# A nanobody against an acidic helical face of a Nocardia WXG100 protein

The site is a helical surface crowded with carboxylates, interspersed with glycines, serines and amides, and short of large hydrophobic side chains. A binder must displace water from these polar groups and offer them adequate partners in return. The target is a WXG100 family type VII secretion target from Nocardia, and the binder is a 115-residue nanobody.

Target sequence: MVDRVEVDPDQLERASVVTQELSDSVQGVGDRLRSRLEGLEDESNGQPWGDDTFGSKFVNGEDNNGYGTSKPNLLDGVDGISGTFNSFAVGQRDAVNELRSMDEQF

Starting nanobody: QVQLVESGGALVQPGGSLRLSCAASGFTVSRYNMRWYRQAPGKEREWVAGMQSYRGSTSYEDSVKGRFTISRDDARNTVYLQMNSLKPEDTAVYYCNVWVFGRYWGQGTQVTVSS

Here is the predicted structure of the unmutated complex.
């Protein structure tokens, strides 16, 4: 019906930059955390918490809520949030290009 | 569809060098955050290096800083991992990874560092 879209392509482009910056910031936090945890684990042959009662509780927790479950879940969640923002920013940029192409046709 | 194909893995001696390639299709590598991971036998997959899409900023796991370099060739739609001063601890299957509304992996390429 309407050939023109009501979205301002310049404003959308600025939003895409912010979205990408959020993705990069979140990934940076995840990368720094990952690097630090891997470093500590390597120094302790993968078990900085030990294999005694205290170490076992740290890794397993009371109800499978310890480090062993939380670390991969948290890091995977960070990757997902970052990746989703990155993909959304790409989609925003694609929409900007399409809107500007439509405007050029008139 | 998104597809990643790693290559360049080989058997090398300690102190040696390799360059891994990750050829991408279905998306443009310069528009998405690209990452390398590795998995040693009996260990969980661990992050190695990343390259941010917009500005190309790079980041590395502490144990590989100064030895590994991630780069990309936009004309070939390919990401690289240059690995220098290789150690036996670097022995693993290496994977590249991207998130395009979901996580995608390549098939992996085996790097073995042994005398």
């Amino acid at each position: 019906m309407v050939d023109r879209v009501e979205v301002d392509p310049d404003q959308l482009e600025r939003a895409s930059v912010v979205t990408q910056e959020l993705s990069d910031s979140v990934q940076g936090v995840g990368d720094r955390l990952r690097s630090r945890l891997e470093g500590l684990e390597d120094e302790s042959n993968g078990q900085p918490w030990g294999d005694d009662t205290f170490g076992s509780k740290f890794v397993n927790g009371e109800d499978n809520n310890g480090y062993g479950t939380s670390k991969p879940n948290l890091l995977d969640g960070v990757d997902g949030i970052s990746g989703t923002f990155n993909s959304f920013a790409v989609g925003q940029r694609d929409a900007v290009n399409e809107l500007r192409s439509m405007d050029e046709q008139f | 569809q998104v597809q990643l194909v790693e290559s360049g893995g080989a058997l090398v001696q300690p102190g040696g060098s390799l360059r891994l390639s990750c050829a991408a299709s279905g998306f443009t590598v310069s528009r998405y955050n690209m990452r390398w991971y590795r998995q040693a036998p009996g260990k969980e997959r661990e992050w190695v290096a990343g390259m941010q899409s917009y500005r190309g900023s790079t980041s590395y796991e502490d144990s590989v800083k100064g030895r590994f370099t991630i780069s990309r060739d936009d004309a070939r739609n390919t990401v690289y991992l240059q690995m220098n001063s290789l150690k036996p601890e670097d022995t693993a299957v290496y994977y590249c990874n991207v998130w395009v509304f979901g996580r995608y992996w390549g098939q992996g390429t085996q790097v073995t560092v042994s005398s």

Every structure and outcome here is a computational prediction, and none is a laboratory measurement. Numbering is sequential along each chain and follows no antibody scheme. Swaps are always in the binder, and each mutant is built on and compared with the reference, the best design up to that point.

## 1. Positions 53, 55 and 99

The predicted affinity conferred by S53L + R55K + W99L trails far behind that of the starting design. In CDR2, Ser53 hydrogen-bonds to the target's Gln20 and Asn86, and Arg55 pairs with its Glu21. In CDR3, Trp99 lies across the target's Asp79, Gly80 and Gly83. Leucine can neither make serine's bonds nor cover as much surface as tryptophan, but the mutant has no reliable pose to show which loss matters.

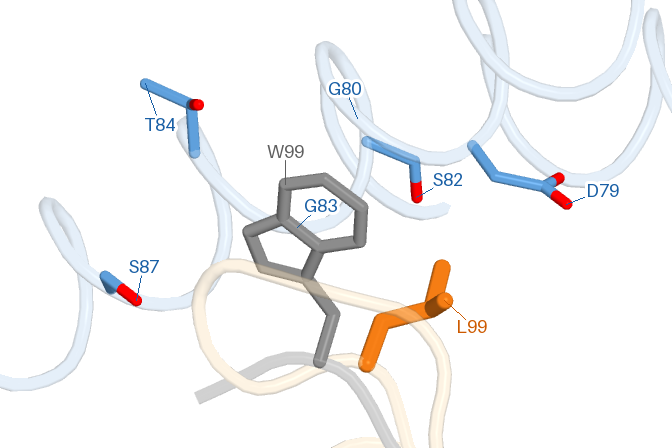
W99L beside the target's Asp79, Gly80 and Gly83, with the old side chain gray, the new one orange and target residues blue. Throughout, dashed lines are the polar contacts of just the one model drawn; the text goes by what most predictions agree on, which may be fewer bonds.

## 2. Positions 32, 53 and 100

In the Y32Q + S53V + V100L mutant, predicted recognition of the target is poorer than in the reference. The swaps remove the CDR1 ring resting on the target's Ser87 and Val90, take the hydroxyl from position 53, and enlarge a residue that only grazes the target's Ser87. No dependable binding geometry emerges, so the cause is unresolved.

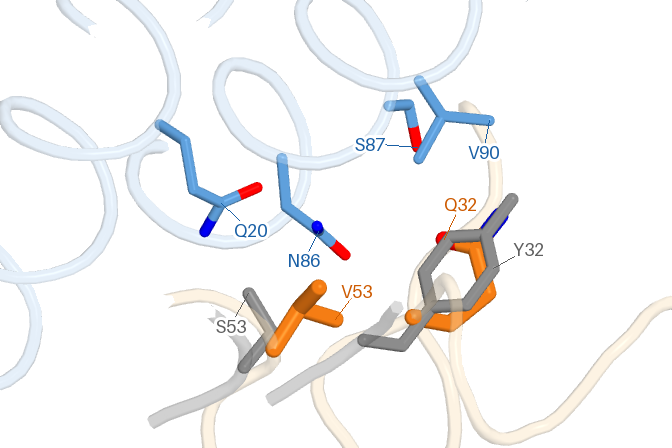
Y32Q and S53V with the target's Gln20, Asn86, Ser87 and Val90.

## 3. Positions 31 and 35

Calculations indicate that R31Y + R35D disfavors complex formation. In the reference, these CDR1 arginines form salt bridges with the target's Asp94 and Asp31, respectively. The mutant cannot be placed with confidence, but losing two cations and adding a carboxylate plausibly suits this acidic face poorly.

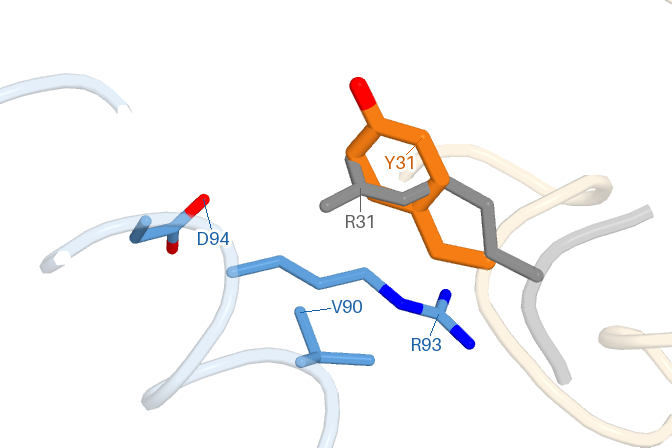
R31Y near the target's Val90, Arg93 and Asp94.

## 4. Positions 33, 52 and 53

Owing to N33H + Q52R + S53V, the modelled complex strengthens. His33 keeps asparagine's hydrogen bond to the target's Ser23, trading contacts with its Asn86 for packing on its Asp24 and Gln27. Where Gln52 touched only the target's Asp24, Arg52 extends along Asp24, Gln27 and Gly28 to a salt bridge with Asp31. Val53 gives up serine's bonds, but packs against the target's Gln20 and bonds through its backbone to Asp24.

Wider coverage of this helix and a new ion pair are likely contributors, though no swap is isolated. All three carry forward as the new reference.

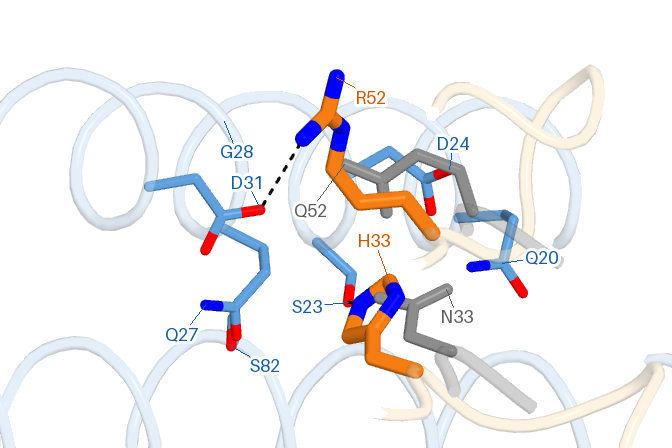
N33H and Q52R with the target's Ser23, Asp24, Gln27, Gly28 and Asp31.

## 5. Positions 35, 101 and 103

With R35Y + F101Y + R103T, the binder's predicted affinity falls sharply. Arg35 hydrogen-bonds to the target's Gln27 in the reference, whereas Tyr35 merely leans on it. Tyr101 meets the target's Ser87 as phenylalanine did. Thr103, in CDR3, makes no lasting contact and forfeits arginine's salt bridges to the target's Asp76 and Asp79. Those lost ion pairs seem to outweigh any relief from removing a cation near the target's Arg34.

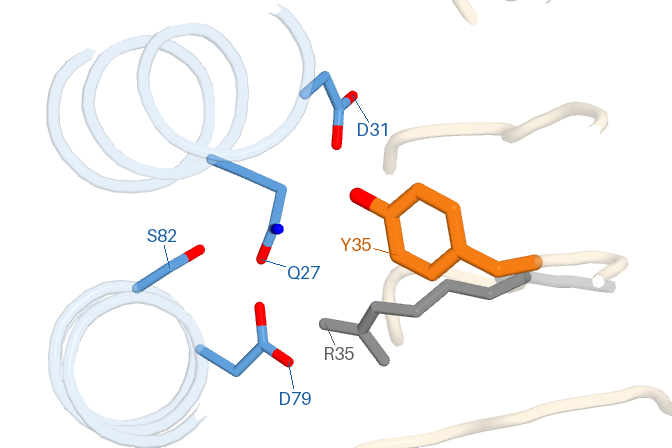
R35Y among the target's Gln27, Asp31, Asp79 and Ser82.

## 6. Positions 31, 53 and 59

The computed interaction between the target and the R31T + V53T + S59R mutant suffers greatly. Threonine cannot reproduce Arg31's salt bridge to the target's Asp94, and at 53 it puts a hydroxyl where valine packs against the target's Gln20. Arg59 might complement the target's Asp31, which Ser59 touches, but could also crowd the binder's Arg52. Without a trustworthy pose, these remain conjectures.

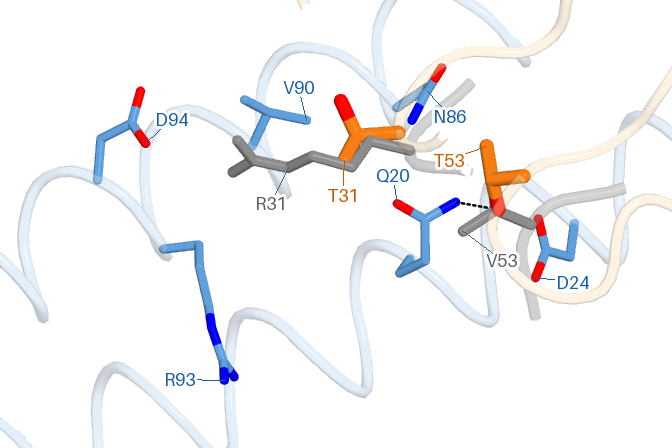
R31T and V53T with the target's Gln20, Asp24, Val90 and Asp94.

## 7. Positions 35, 54 and 103

The expected affinity conferred by R35L + Y54E + R103Q is far below that of the reference. Leu35 loses the bond to the target's Gln27, and Gln103 loses both salt bridges. In CDR2, Tyr54 hydrogen-bonds to the target's Glu21 and packs on Glu21 and Asp24, whereas Glu54 brings a like charge up against Asp24. Each swap makes the binder more negative, probably a liability here.

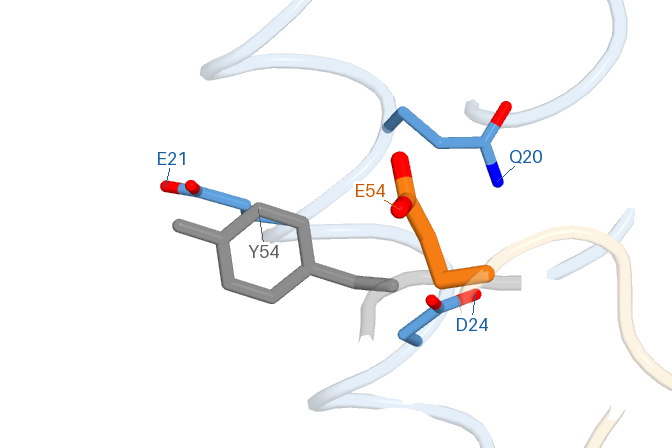
Y54E beside the target's Gln20, Glu21 and Asp24.

## 8. Positions 32, 35 and 54

In the Y32L + R35L + Y54I mutant, modelled recognition is weaker than in the reference. Leu32 loses tyrosine's contact with the target's Val90, and Leu35 only brushes its neighbors. Ile54 packs against the target's Gln20, Glu21 and Asp24 and keeps the backbone bond to Asp24, but cannot hydrogen-bond to Glu21. Aliphatic side chains appear to be poor replacements for this set of contacts.

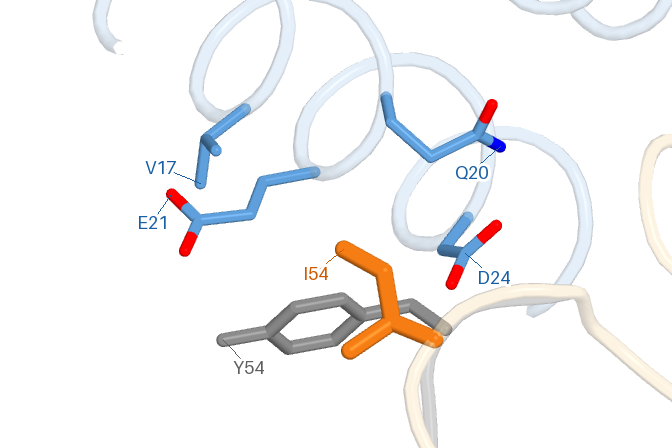
Y54I with the target's Val17, Gln20, Glu21 and Asp24.

## 9. Positions 35, 52 and 103

Calculations suggest that R35K + R52N + R103K makes complex formation less favorable. Lys35 keeps the bond to the target's Gln27 and adds a salt bridge to its Asp79. Asn52, however, reaches only Gln27 and loses the ion pair with the target's Asp31. Lys103 holds the target's Asp76 but releases Asp79, as does the binder's Trp99. The shorter side chains at 52 and 103 may cost more than the new bridge returns.

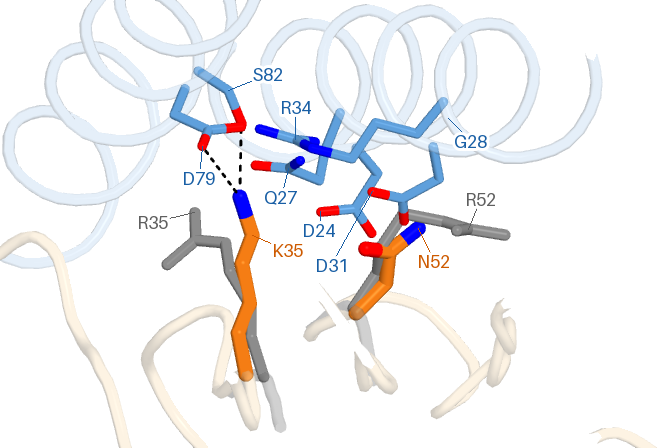
R52N and R35K with the target's Asp24, Gln27, Asp31 and Asp79.

## 10. Positions 33, 54 and 99

With H33L + Y54R + W99R, the complex is predicted to weaken greatly, and its geometry becomes uncertain. Leucine cannot make His33's bond to the target's Ser23, and the rings at 54 and 99 give way to flexible cations. Extra positive charge evidently does not suffice. Tryptophan's flat face may be especially suited to the target's Gly80 and Gly83, which leave the helix backbone exposed.

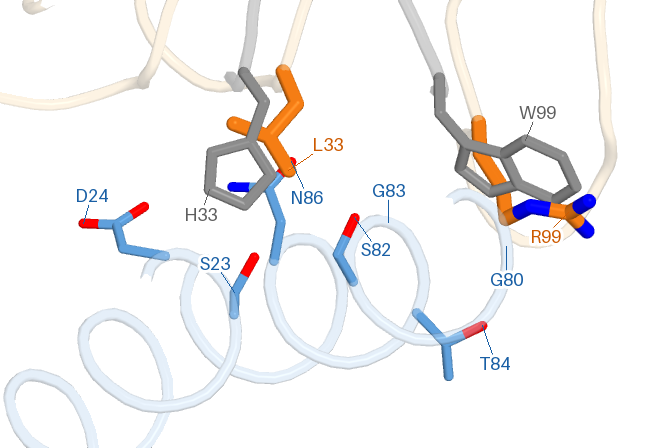
H33L and W99R near the target's Ser23, Asp24, Gly80 and Gly83.

## 11. Positions 31, 32 and 103

When R31Y + Y32F + R103K modifies the binder, its computed affinity falls. Tyr31 keeps the backbone bond to the target's Asn86 and the packing on Val90, but loses the salt bridge to Asp94. Phe32 still covers the target's Val90 and adds Asn86. Lys103 again pairs only with the target's Asp76, while the binder's Arg35 picks up Asp79. With packing largely preserved, the altered ion pairs are the likelier explanation.

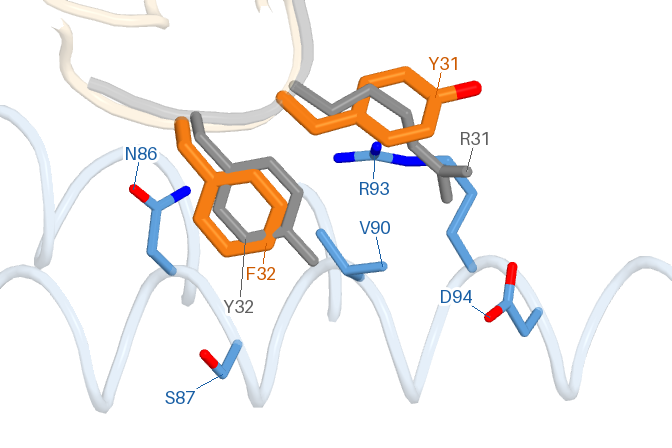
R31Y and Y32F with the target's Asn86, Val90 and Asp94.

## 12. Positions 33, 53 and 99

The predicted interaction between the target and the H33S + V53S + W99G mutant suffers badly. All three side chains shrink, presumably uncovering the target's Asp24 and Gln27, its Gln20 and its glycine patch, although no credible pose confirms this. Ser53 was present in the starting design, which casts more suspicion on the two lost rings.

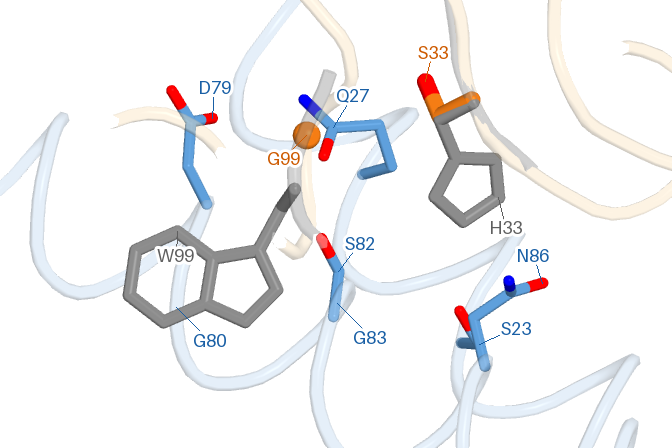
H33S and W99G laid onto the reference pose, with the target's Ser23, Gln27, Gly80 and Gly83.

## 13. Positions 33 and 54

The modelled affinity conferred by H33Y + Y54I trails that of the reference. Tyr33 engages more than histidine did, bonding to the target's Ser23 and Asp24 and reaching its Ser82. Yet the binder's Arg52 loses its packing on the target's Asp24 and Gln27, and Ile54 again lacks the bond to Glu21. The larger ring may gain its contacts at a neighbor's expense.

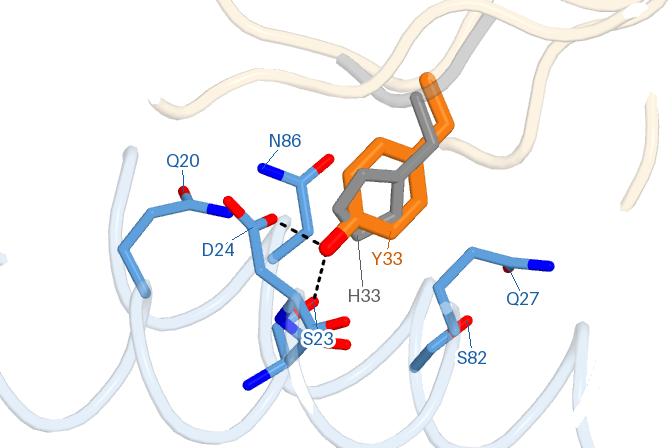
H33Y among the target's Ser23, Asp24, Gln27 and Ser82.

## 14. Positions 32, 53 and 101

In the Y32R + V53D + F101L mutant, predicted recognition is much poorer than in the reference. The rings that touch the target's Val90 and Ser87 are both gone, and Asp53 would put a carboxylate near the target's Asp24. Lost packing and repulsion are both plausible, but the placement is too uncertain to distinguish them.

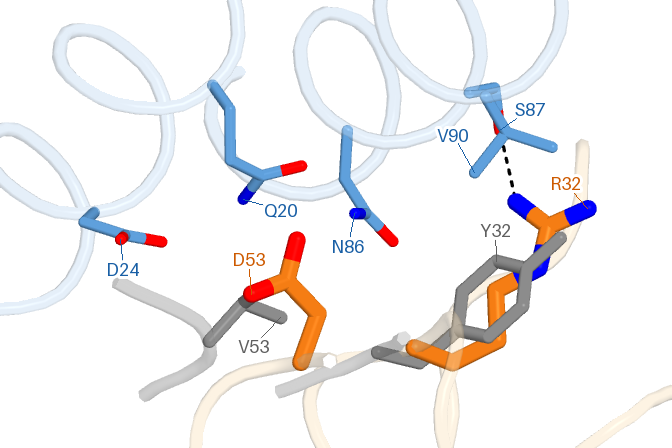
V53D and Y32R with the target's Gln20, Asp24, Ser87 and Val90.

## 15. Positions 32, 33 and 35

Calculations indicate that Y32G + H33Y + R35E strongly disfavors complex formation, leaving no well-defined pose. Gly32 has no side chain to cover the target's Val90, and Glu35 would sit between its Asp31 and Asp79. Tyr33 accompanied a smaller loss in mutant 13, so it probably does not explain this one alone.

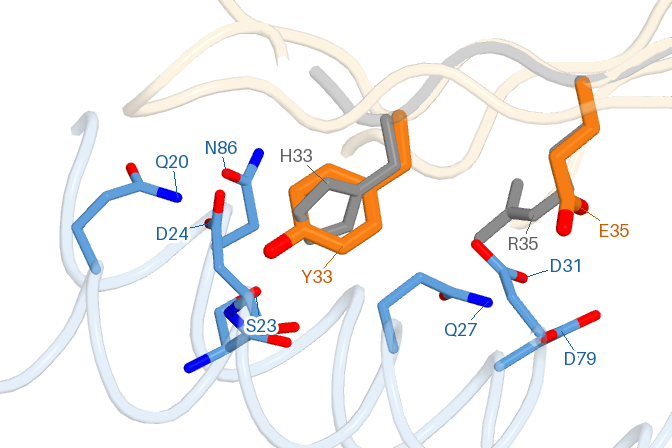
H33Y and R35E laid onto the reference pose, with the target's Ser23, Gln27, Asp31 and Asp79.

## 16. Positions 53 and 101

Owing to V53L + F101H, the modelled complex weakens substantially. Leucine may be too long for valine's place against the target's Gln20, and histidine offers its Ser87 a smaller, more polar ring. The swaps look modest, and with no convincing pose the contacts cannot explain so large a loss.

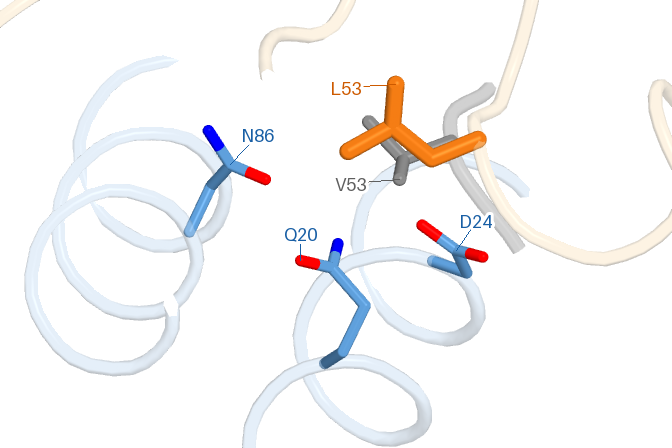
V53L near the target's Gln20, Asp24 and Asn86.

## 17. Positions 35 and 54

With R35K + Y54N, the binder's predicted affinity rises. Lys35 keeps arginine's hydrogen bond to the target's Gln27, packs against it and adds a salt bridge to Asp79. Unlike mutant 9, this one retains Arg52 and Arg103. Asn54 gives up tyrosine's contacts with the target's Glu21 but keeps the packing and backbone bond at Asp24, so the bond to Glu21 appears dispensable. A neutral amide may suit this acidic spot, though neither swap can be credited alone. Both are kept.

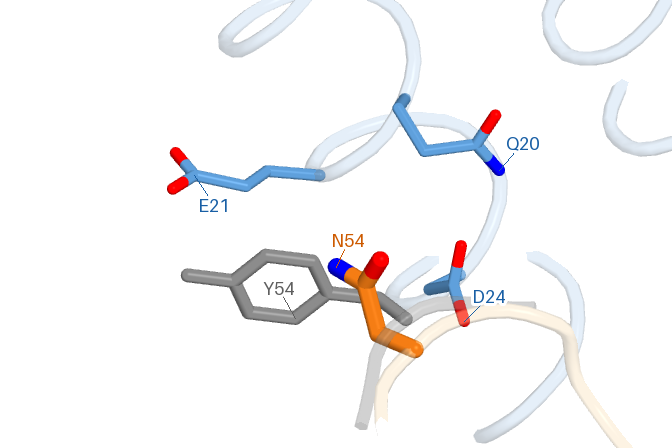
Y54N beside the target's Gln20, Glu21 and Asp24.

## What the predictions favor

The best design is mutant 17, which differs from the start by N33H + R35K + Q52R + S53V + Y54N. It is predicted to bind far better than the starting nanobody, with moderate confidence in the modelled interface.

Final nanobody: QVQLVESGGALVQPGGSLRLSCAASGFTVSRYHMKWYRQAPGKEREWVAGMRVNRGSTSYEDSVKGRFTISRDDARNTVYLQMNSLKPEDTAVYYCNVWVFGRYWGQGTQVTVSS

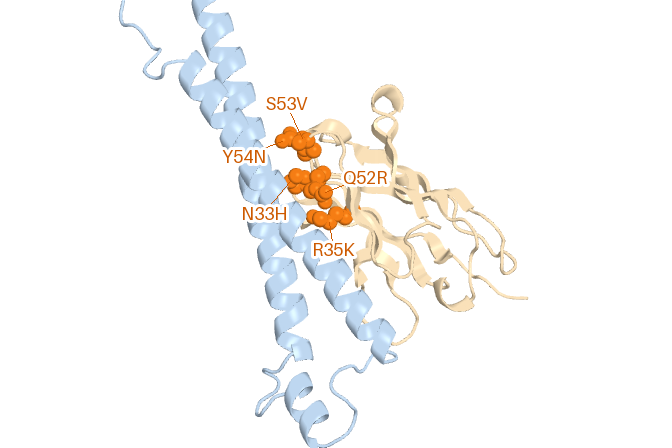
The final complex, with the target pale blue, the binder pale orange and the side chains that differ from the start as orange spheres.

Because swaps always come in groups, preferences at single positions are inferences. The predictions favor cations that reach particular target carboxylates: Arg31 to Asp94, Lys35 to Asp79, Arg52 to Asp31, and Arg103 to both Asp76 and Asp79. They also favor rings over the uncharged patches, with Trp99 on the target's Gly80 and Gly83, Phe101 on its Ser87 and Phe88, and Tyr32 on its Val90. Along the target's Gln20 to Gln27 stretch, they favor moderate size: a hydrogen-bonding His33, a compact Val53 and a neutral, polar Asn54.

The changes to avoid are acidic side chains at binder positions 35, 53 and 54, uncharged ones at 31, 35, 52 and 103, loss of the rings at 32, 99 and 101, and added cations that come at the cost of packing.